The target is the UPF0235 protein SAMN02745219_00670 from Eubacteriales: MIFLLEEKGAVVFKVRVQPRAARNELAGVFEDALKVRLTAPPVGGEANEACRDFFARLLGVPRARVEIVTGHAGRNKLVRVQGVSVEKVRSLMSAQR

The starting design is a 92-residue minibinder: QKLSKEDKEELESMIKVIEKMRKRREGIEKAKELLEIARRKFGKYKIDFEGLERFIEKNNEDKFVNLFLSFFIWMIKDKIEELEEEEKKKKQ

A model of the two together, with the target as the first chain:
């Protein structure tokens, strides 16, 4: 049960980041957010860029269509992805690699 | 930074106010006012109010207010937890 907002062909959702992980992977759901593990360190914006790259690859869109809307400085982030359906994002709740 | 008992109680009260705003479906101007109050009272705790301000300004429509308030609550709760964990470490 993740919180999703659909707007003009984009989907906005909450992401909880665990940095310095062994690999980039979906880690289930934390409250109403997708939890992700990222190898990037939590400093210098590297986690933000890693998050953008991860969702771009996972959802099959160019990185330019993935935006960190807010939460740049923390582990709780609001992410917007253009050119995806709500169903595509919701399917990530059950994907666990 | 220590999270005083008084400040913790005020932050938890702020969460209750935000929850009421969501139930009442209050508009974007009330949300901005609450953000300003929180920024002024709790700025010392390094909650990312700038990020929240950018979100609500970029998405200046009532339909985004519920998402904004949800994220606002989430950031407050996370900061409370972070500060309490740090305080416990220092006491041990």
């Amino acid at each position: 049960m993740i919180f999703l907002l659909e707007e003009k062909g984009a989907v906005v959702f909450k992401v909880r980041v665990q940095p310095r992980a062994a690999r980039n992977e979906l880690a289930g759901v934390f409250e109403d957010a997708l939890k992700v593990r990222l190898t990037a360190p939590p400093v210098g914006g590297e986690a933000n860029e890693a998050c953008r790259d991860f969702f771009a690859r996972l959802l099959g869109v160019p990185r330019a269509r993935v935006e960190i809307v807010t939460g740049h400085a923390g582990r709780n982030k609001l992410v917007r992805v253009q050119g995806v359906s709500v169903e595509k994002v919701r399917s990530l709740m059950s994907a666990q690699r | 930074q220590k999270l005083s008992k008084e400040d913790k109680e005020e932050l938890e009260s702020m969460i209750k106010v935000i929850e009421k705003m969501r139930k009442r479906r209050e508009g974007i101007e009330k949300a901005k006012e609450l953000l300003e109050i929180a920024r002024r009272k709790f700025g010392k705790y390094k909650i990312d109010f700038e990020g929240l301000e950018r979100f609500i300004e970029k998405n200046n429509e009532d339909k985004f207010v519920n998402l904004f308030l949800s994220f606002f609550i989430w950031m407050i709760k996370d900061k409370i937890e972070e500060l309490e964990e740090e305080e416990k470490k220092k006491k041990q």

The site spans the target's strands and adjoining loops. Its Phe3, Leu5 and Leu78 offer a hydrophobic surface, accompanied by charged residues such as Glu7, Lys14, Arg16 and Glu67 and by a loop from Gly71 to Arg75. The binder meets it with helices 3 and 4. All structures and binding effects described here are computed predictions, not laboratory measurements. Each candidate is built on the best design so far, the working design, and compared with it.

R54M/K58L changes two helix 3 residues: Arg54 hydrogen-bonds to target His72, while Lys58 pairs with target Glu67 near Arg80. The takeaway is that predicted binding deteriorates. No reliable pose emerges; losing the polar contacts may be responsible, but neither mutation can be singled out.

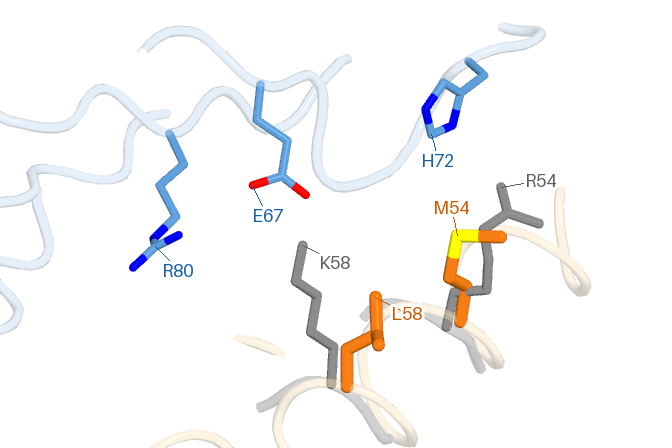
R54M/K58L with target Glu67, His72 and Arg80; old side chains are gray, new ones orange and target residues blue. Each close-up shows one of several predicted models, with close polar atoms joined by dashes; the text goes by what most predictions agree on, which may be fewer bonds.

R54H alters only the arginine bonded to target His72. Predicted binding under this mutation is roughly preserved. His54 finds no lasting partner, while binder Asp48 gains a hydrogen bond to the target's Gly71 backbone, suggesting that the arginine's bond is replaceable. The working design stays.

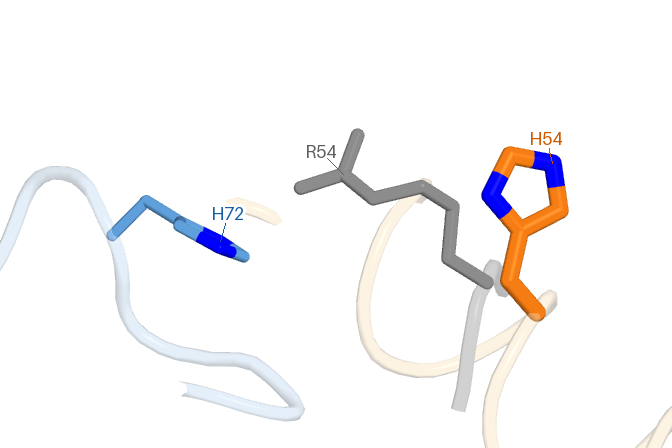
R54H with target His72.

S70N/W74R acts on helix 4, where Ser70 touches target Phe3 and hydrogen-bonds to Lys14, and Trp74 lies against target Lys14, Val15, Arg16, Ala33 and Asn76. The modelled complex is about equally stable, and the pair is not kept. Asn70 makes only faint contact. Arg74 reaches target Phe30 and forms a salt bridge with Glu31, perhaps offsetting lost packing and the nearby charge of target Arg16.

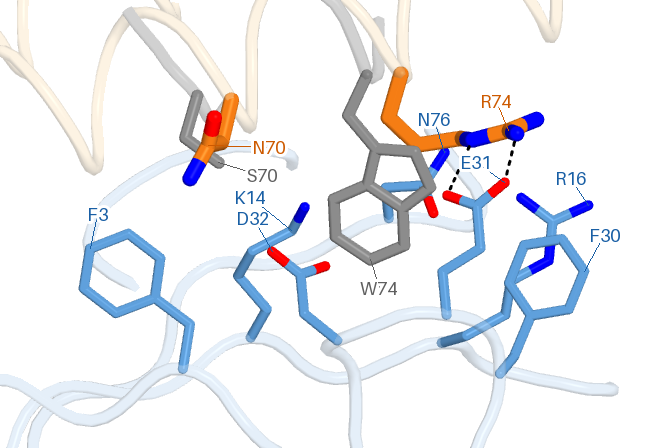
S70N/W74R with target Lys14, Arg16, Phe30 and Glu31.

N66S shortens a helix 4 residue that grazes target Phe3. Predicted binding holds about steady, and the working design is unchanged. Ser66 has no persistent contact, consistent with a peripheral position.

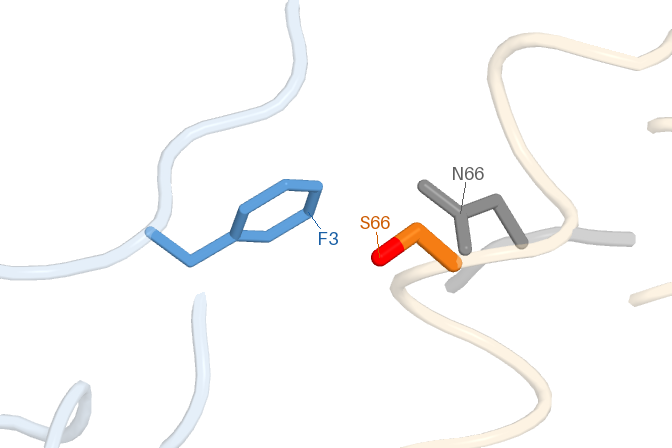
N66S with target Phe3.

S70D puts a carboxylate where serine meets target Phe3 and Lys14. Computed binding is improved, and the mutation is carried forward. Asp70 turns the hydrogen bond with target Lys14 into a salt bridge, which probably outweighs repulsion from target Asp32. Binder Asp48 also gains hydrogen bonds to target Gly71 and His72.

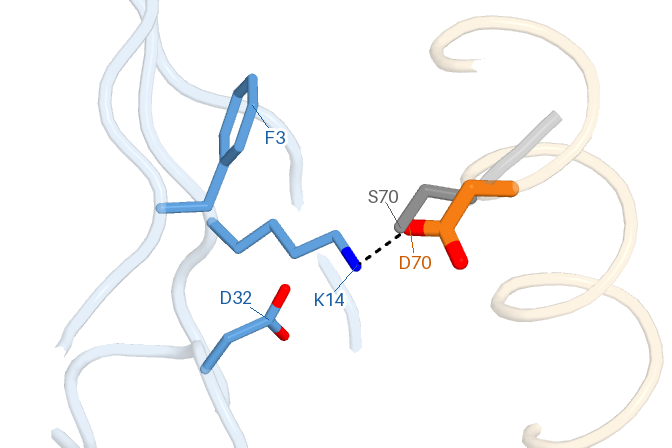
S70D with target Phe3, Lys14 and Asp32.

K58R/E81L replaces a lysine now resting against target Arg80 and a helix 4 glutamate paired with target Arg16 and Arg75. Following these mutations, the complex is predicted to be less stable. Arg58 pairs with target Glu67, but Leu81 only brushes target Arg75. Giving up the glutamate's salt bridges plausibly costs more than the arginine returns.

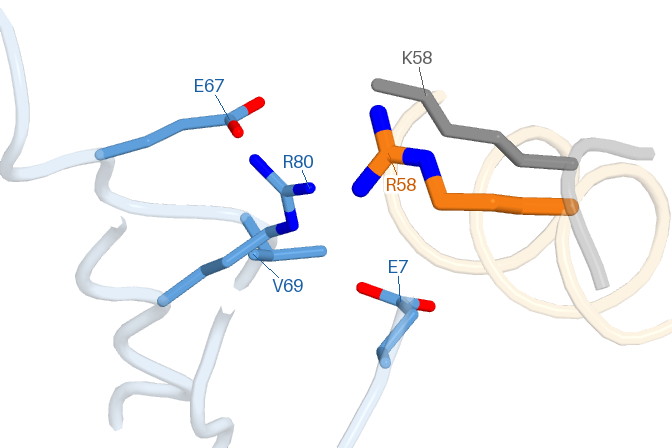
K58R with target Glu7, Glu67, Val69 and Arg80.

F55L/L67V trims two hydrophobic residues: Phe55 in helix 3 covers target Leu5, Val69 and Leu78, and Leu67 in helix 4 covers target Phe3 and Leu5. Here predicted binding improves greatly, and both mutations enter the working design. Leu55 meets target Leu5 and Val12, Val67 keeps its predecessor's partners, and binder Phe71 also reaches target Leu5 and Val12. Together, the smaller side chains may let the helices settle better against the strands.

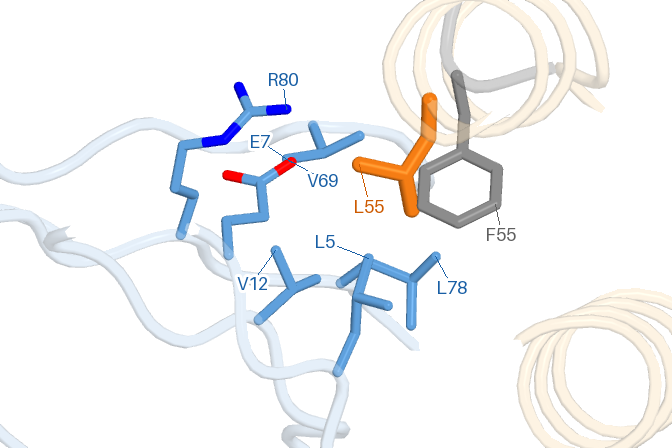
F55L with target Leu5, Val12, Val69 and Leu78.

G51P replaces a helix 3 glycine in light contact with target Val69 and Thr70. Modelled binding is severely impaired. Pro51 contacts target Thr70 and Gly71, but the pose shifts and binder Leu55 leaves target Leu5 and Val12. Proline's rigid ring probably fits poorly at this close approach.

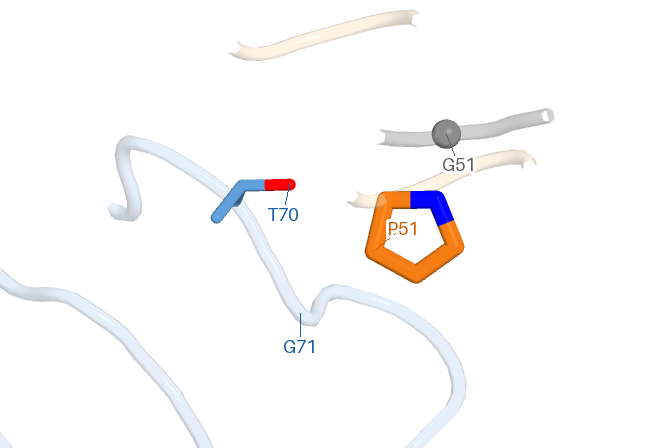
G51P with target Thr70 and Gly71, the old binder laid onto the new pose.

K58L/D70L removes two charges: Lys58 currently pairs with target Glu7, and Asp70 pairs with target Lys14 while touching Phe3. The resulting complex is predicted to be far less stable. The binder cannot be placed with confidence, so new contacts are unknown; leucine's inability to form either salt bridge is a likely cause.

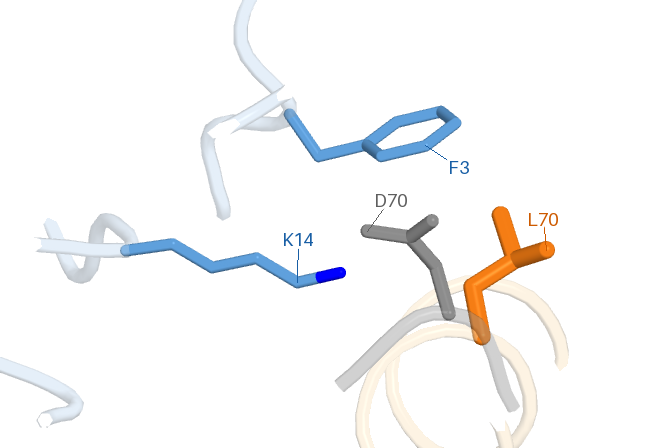
D70L with target Phe3 and Lys14.

N59L changes a binder loop residue that hydrogen-bonds to target Glu7. The upshot is that computed binding deteriorates. Leu59 lies against target Leu5, while binder Leu55 loses target Leu5 and Val12. The mutation appears to sacrifice a polar bond for packing that a neighbour already supplies.

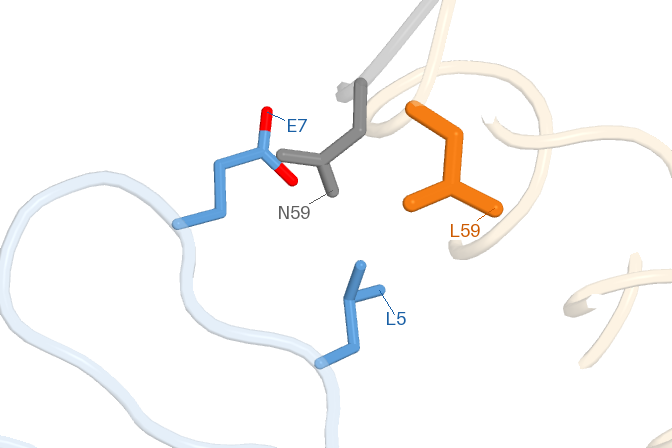
N59L with target Leu5 and Glu7.

R22L affects helix 1, where the arginine only skims target Phe3. Predicted binding under R22L is strongly impaired. Leu22 makes no lasting target contact, and binder Asp48 and Leu55 lose some of theirs. The faint original contact does not explain so large an effect.

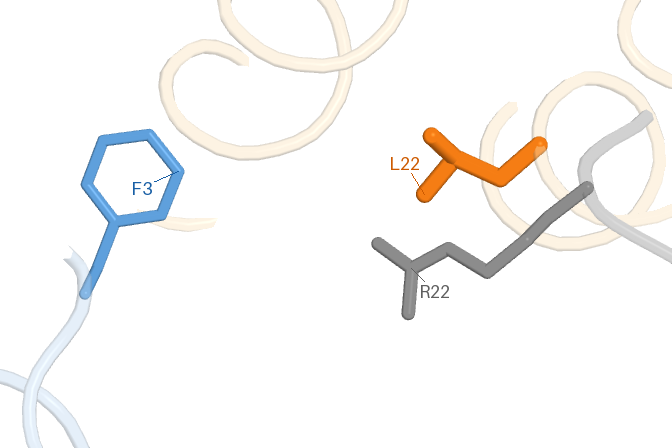
R22L with target Phe3.

F71V/D78E alters helix 4, where Phe71 sits against target Leu5, Val12, Lys14 and Leu78. Asp78 pairs with target Arg75 and hydrogen-bonds to the backbone there and at Asn76. Following the change, the modelled complex is more stable, and both mutations are kept. Val71 contacts target Phe3 and Leu78, while Glu78 loses the salt bridge, retains the backbone bonds and reaches target Gly74. Less bulk at the strands and longer reach at the loop may both help.

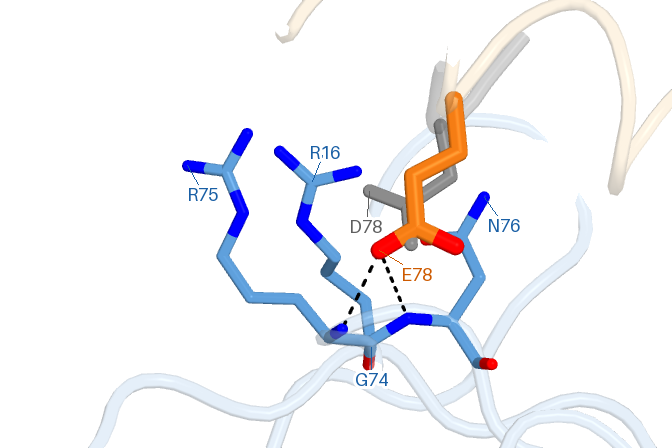
D78E with target Arg16, Gly74, Arg75 and Asn76.

V71M/E78S exchanges that valine on target Phe3 and Leu78 and that glutamate along target Gly74 to Asn76. Predicted binding deteriorates sharply. Met71 adds target Leu5 and Val12, but Ser78 holds only target Asn76, and binder Asp48 loses bonds to target Thr70 and Gly71. The extra hydrophobic contact apparently cannot repay a looser hold on the loop.

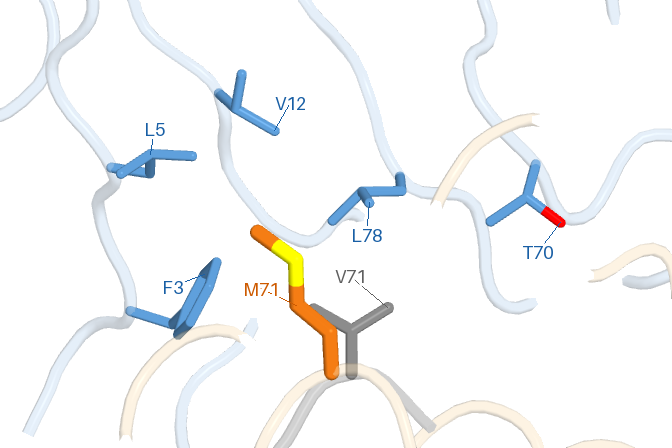
V71M with target Phe3, Leu5, Val12 and Leu78.

L52S makes a helix 3 position polar where leucine just brushes target Thr70. Computed binding is heavily impaired. Ser52 has no stable target partner, and binder Lys58 and Asp70 lose packing against target Arg80 and Phe3, respectively. These small changes hardly explain the result; the leucine may support the binder's own fold.

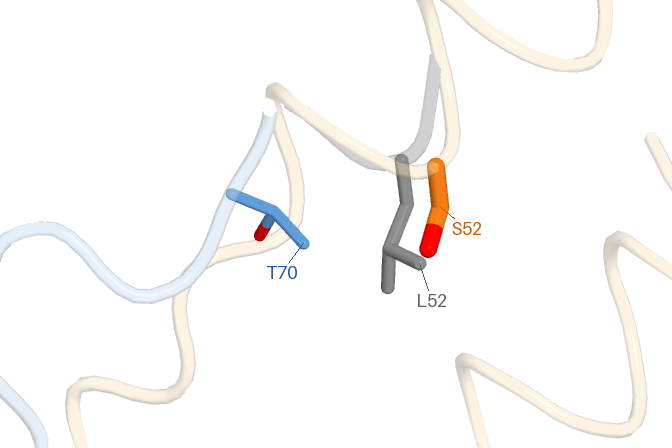
L52S with target Thr70.

L52A/E78S shortens both the leucine near target Thr70 and the glutamate bonded to the target's Arg75 and Asn76 backbone. The complex is expected to be less stable. Ala52 makes no steady target contact, and Ser78 again reaches only target Asn76. Reduced hydrophobic support and reduced loop contact could each contribute.

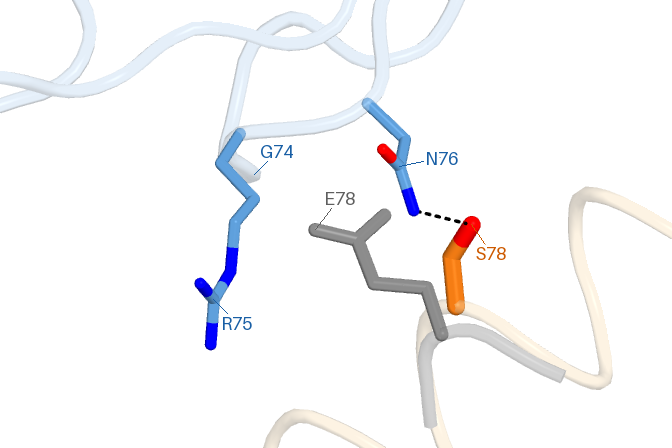
E78S with target Gly74, Arg75 and Asn76.

K58R, now alone, replaces a lysine lying against target Glu7 and Arg80. The takeaway this time is that predicted binding improves, and the mutation joins the working design. Arg58 forms a salt bridge with target Glu67 despite nearby Arg80, probably helped by its longer reach. This points to E81L as the liability in the earlier pair, although the surrounding sequence has since changed.

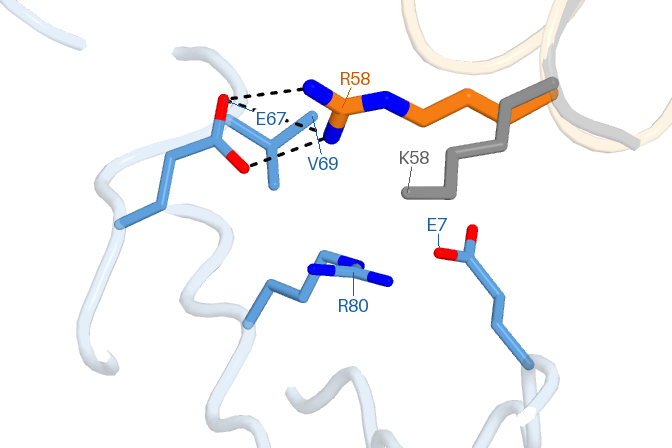
K58R with target Glu7, Glu67, Val69 and Arg80.

L52K/N59I changes the leucine grazing target Thr70 and the asparagine bonded to target Glu7. Binding under this pair is predicted to be greatly impaired. No dependable pose is available, but a charge at a hydrophobic position and the loss of a polar bond are both plausible causes.

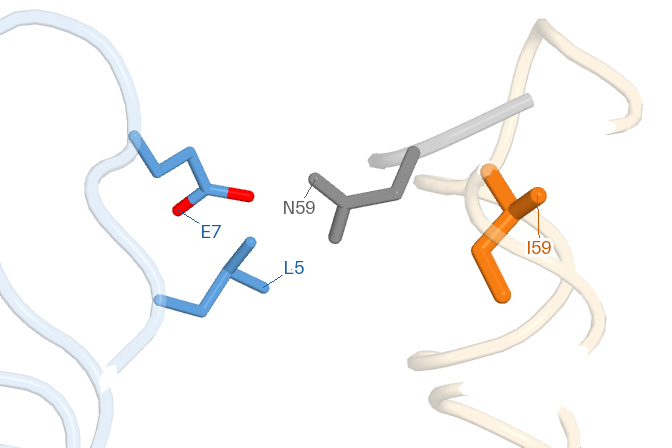
N59I with target Leu5 and Glu7.

W74F shrinks the aromatic residue that spans target Lys14, Val15, Asn76, Lys77 and Leu78. Following W74F, the computed complex is much less stable. Phe74 touches target Thr70, Asn76 and Lys77, and binder Asp48 loses bonds to target Thr70 and Gly71. The smaller ring seems unable to bridge the strands, and it offers no compensating salt bridge of the kind arginine makes here.

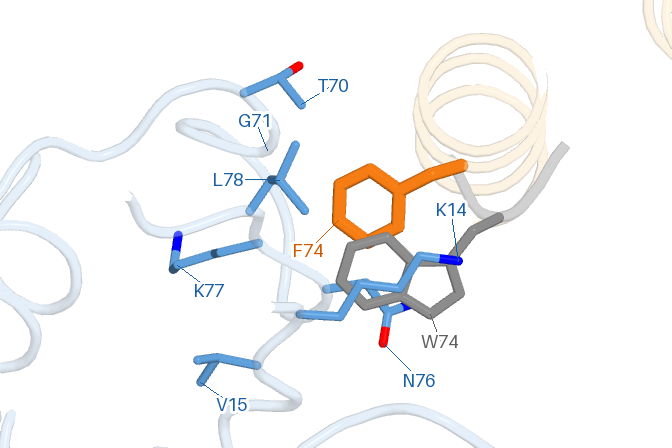
W74F with target Lys14, Val15, Thr70, Asn76, Lys77 and Leu78.

The best design overall carries F55L/K58R/L67V/S70D/F71V/D78E, has a confidently modelled interface and is predicted to bind far better than the start: QKLSKEDKEELESMIKVIEKMRKRREGIEKAKELLEIARRKFGKYKIDFEGLERLIERNNEDKFVNVFLDVFIWMIKEKIEELEEEEKKKKQ

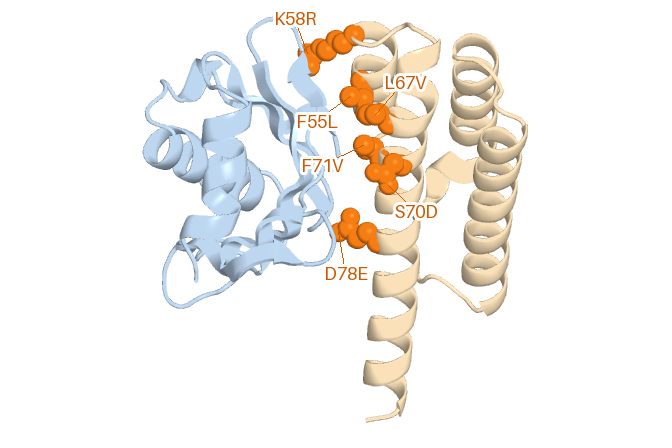
The final complex, with the target pale blue, the binder pale orange and side chains that differ from the start as orange spheres.

Against this target, the predictions favor compact hydrophobic side chains over its Phe3, Leu5 and Leu78. Binder Leu55, Val67 and Val71 fill that role, although each arrives in a paired change and none has separate credit. Position 74 does better with a broad tryptophan than with phenylalanine.

Around this centre, the predictions favor complementary polar groups: Asp70 for target Lys14, Arg58 for target Glu67, Asn59 for target Glu7, and Glu81 for target Arg16. Binder Asp48 and Glu78 hold the two ends of the target's Thr70 to Asn76 stretch through hydrogen bonds to its backbone. Candidates that make positions 58, 59, 70 or 81 hydrophobic, or shorten Glu78 to serine, fare worse in the models. The predictions also argue against proline at binder position 51 and for keeping Arg22 and Leu52, which appear to matter far more than their slight target contacts suggest.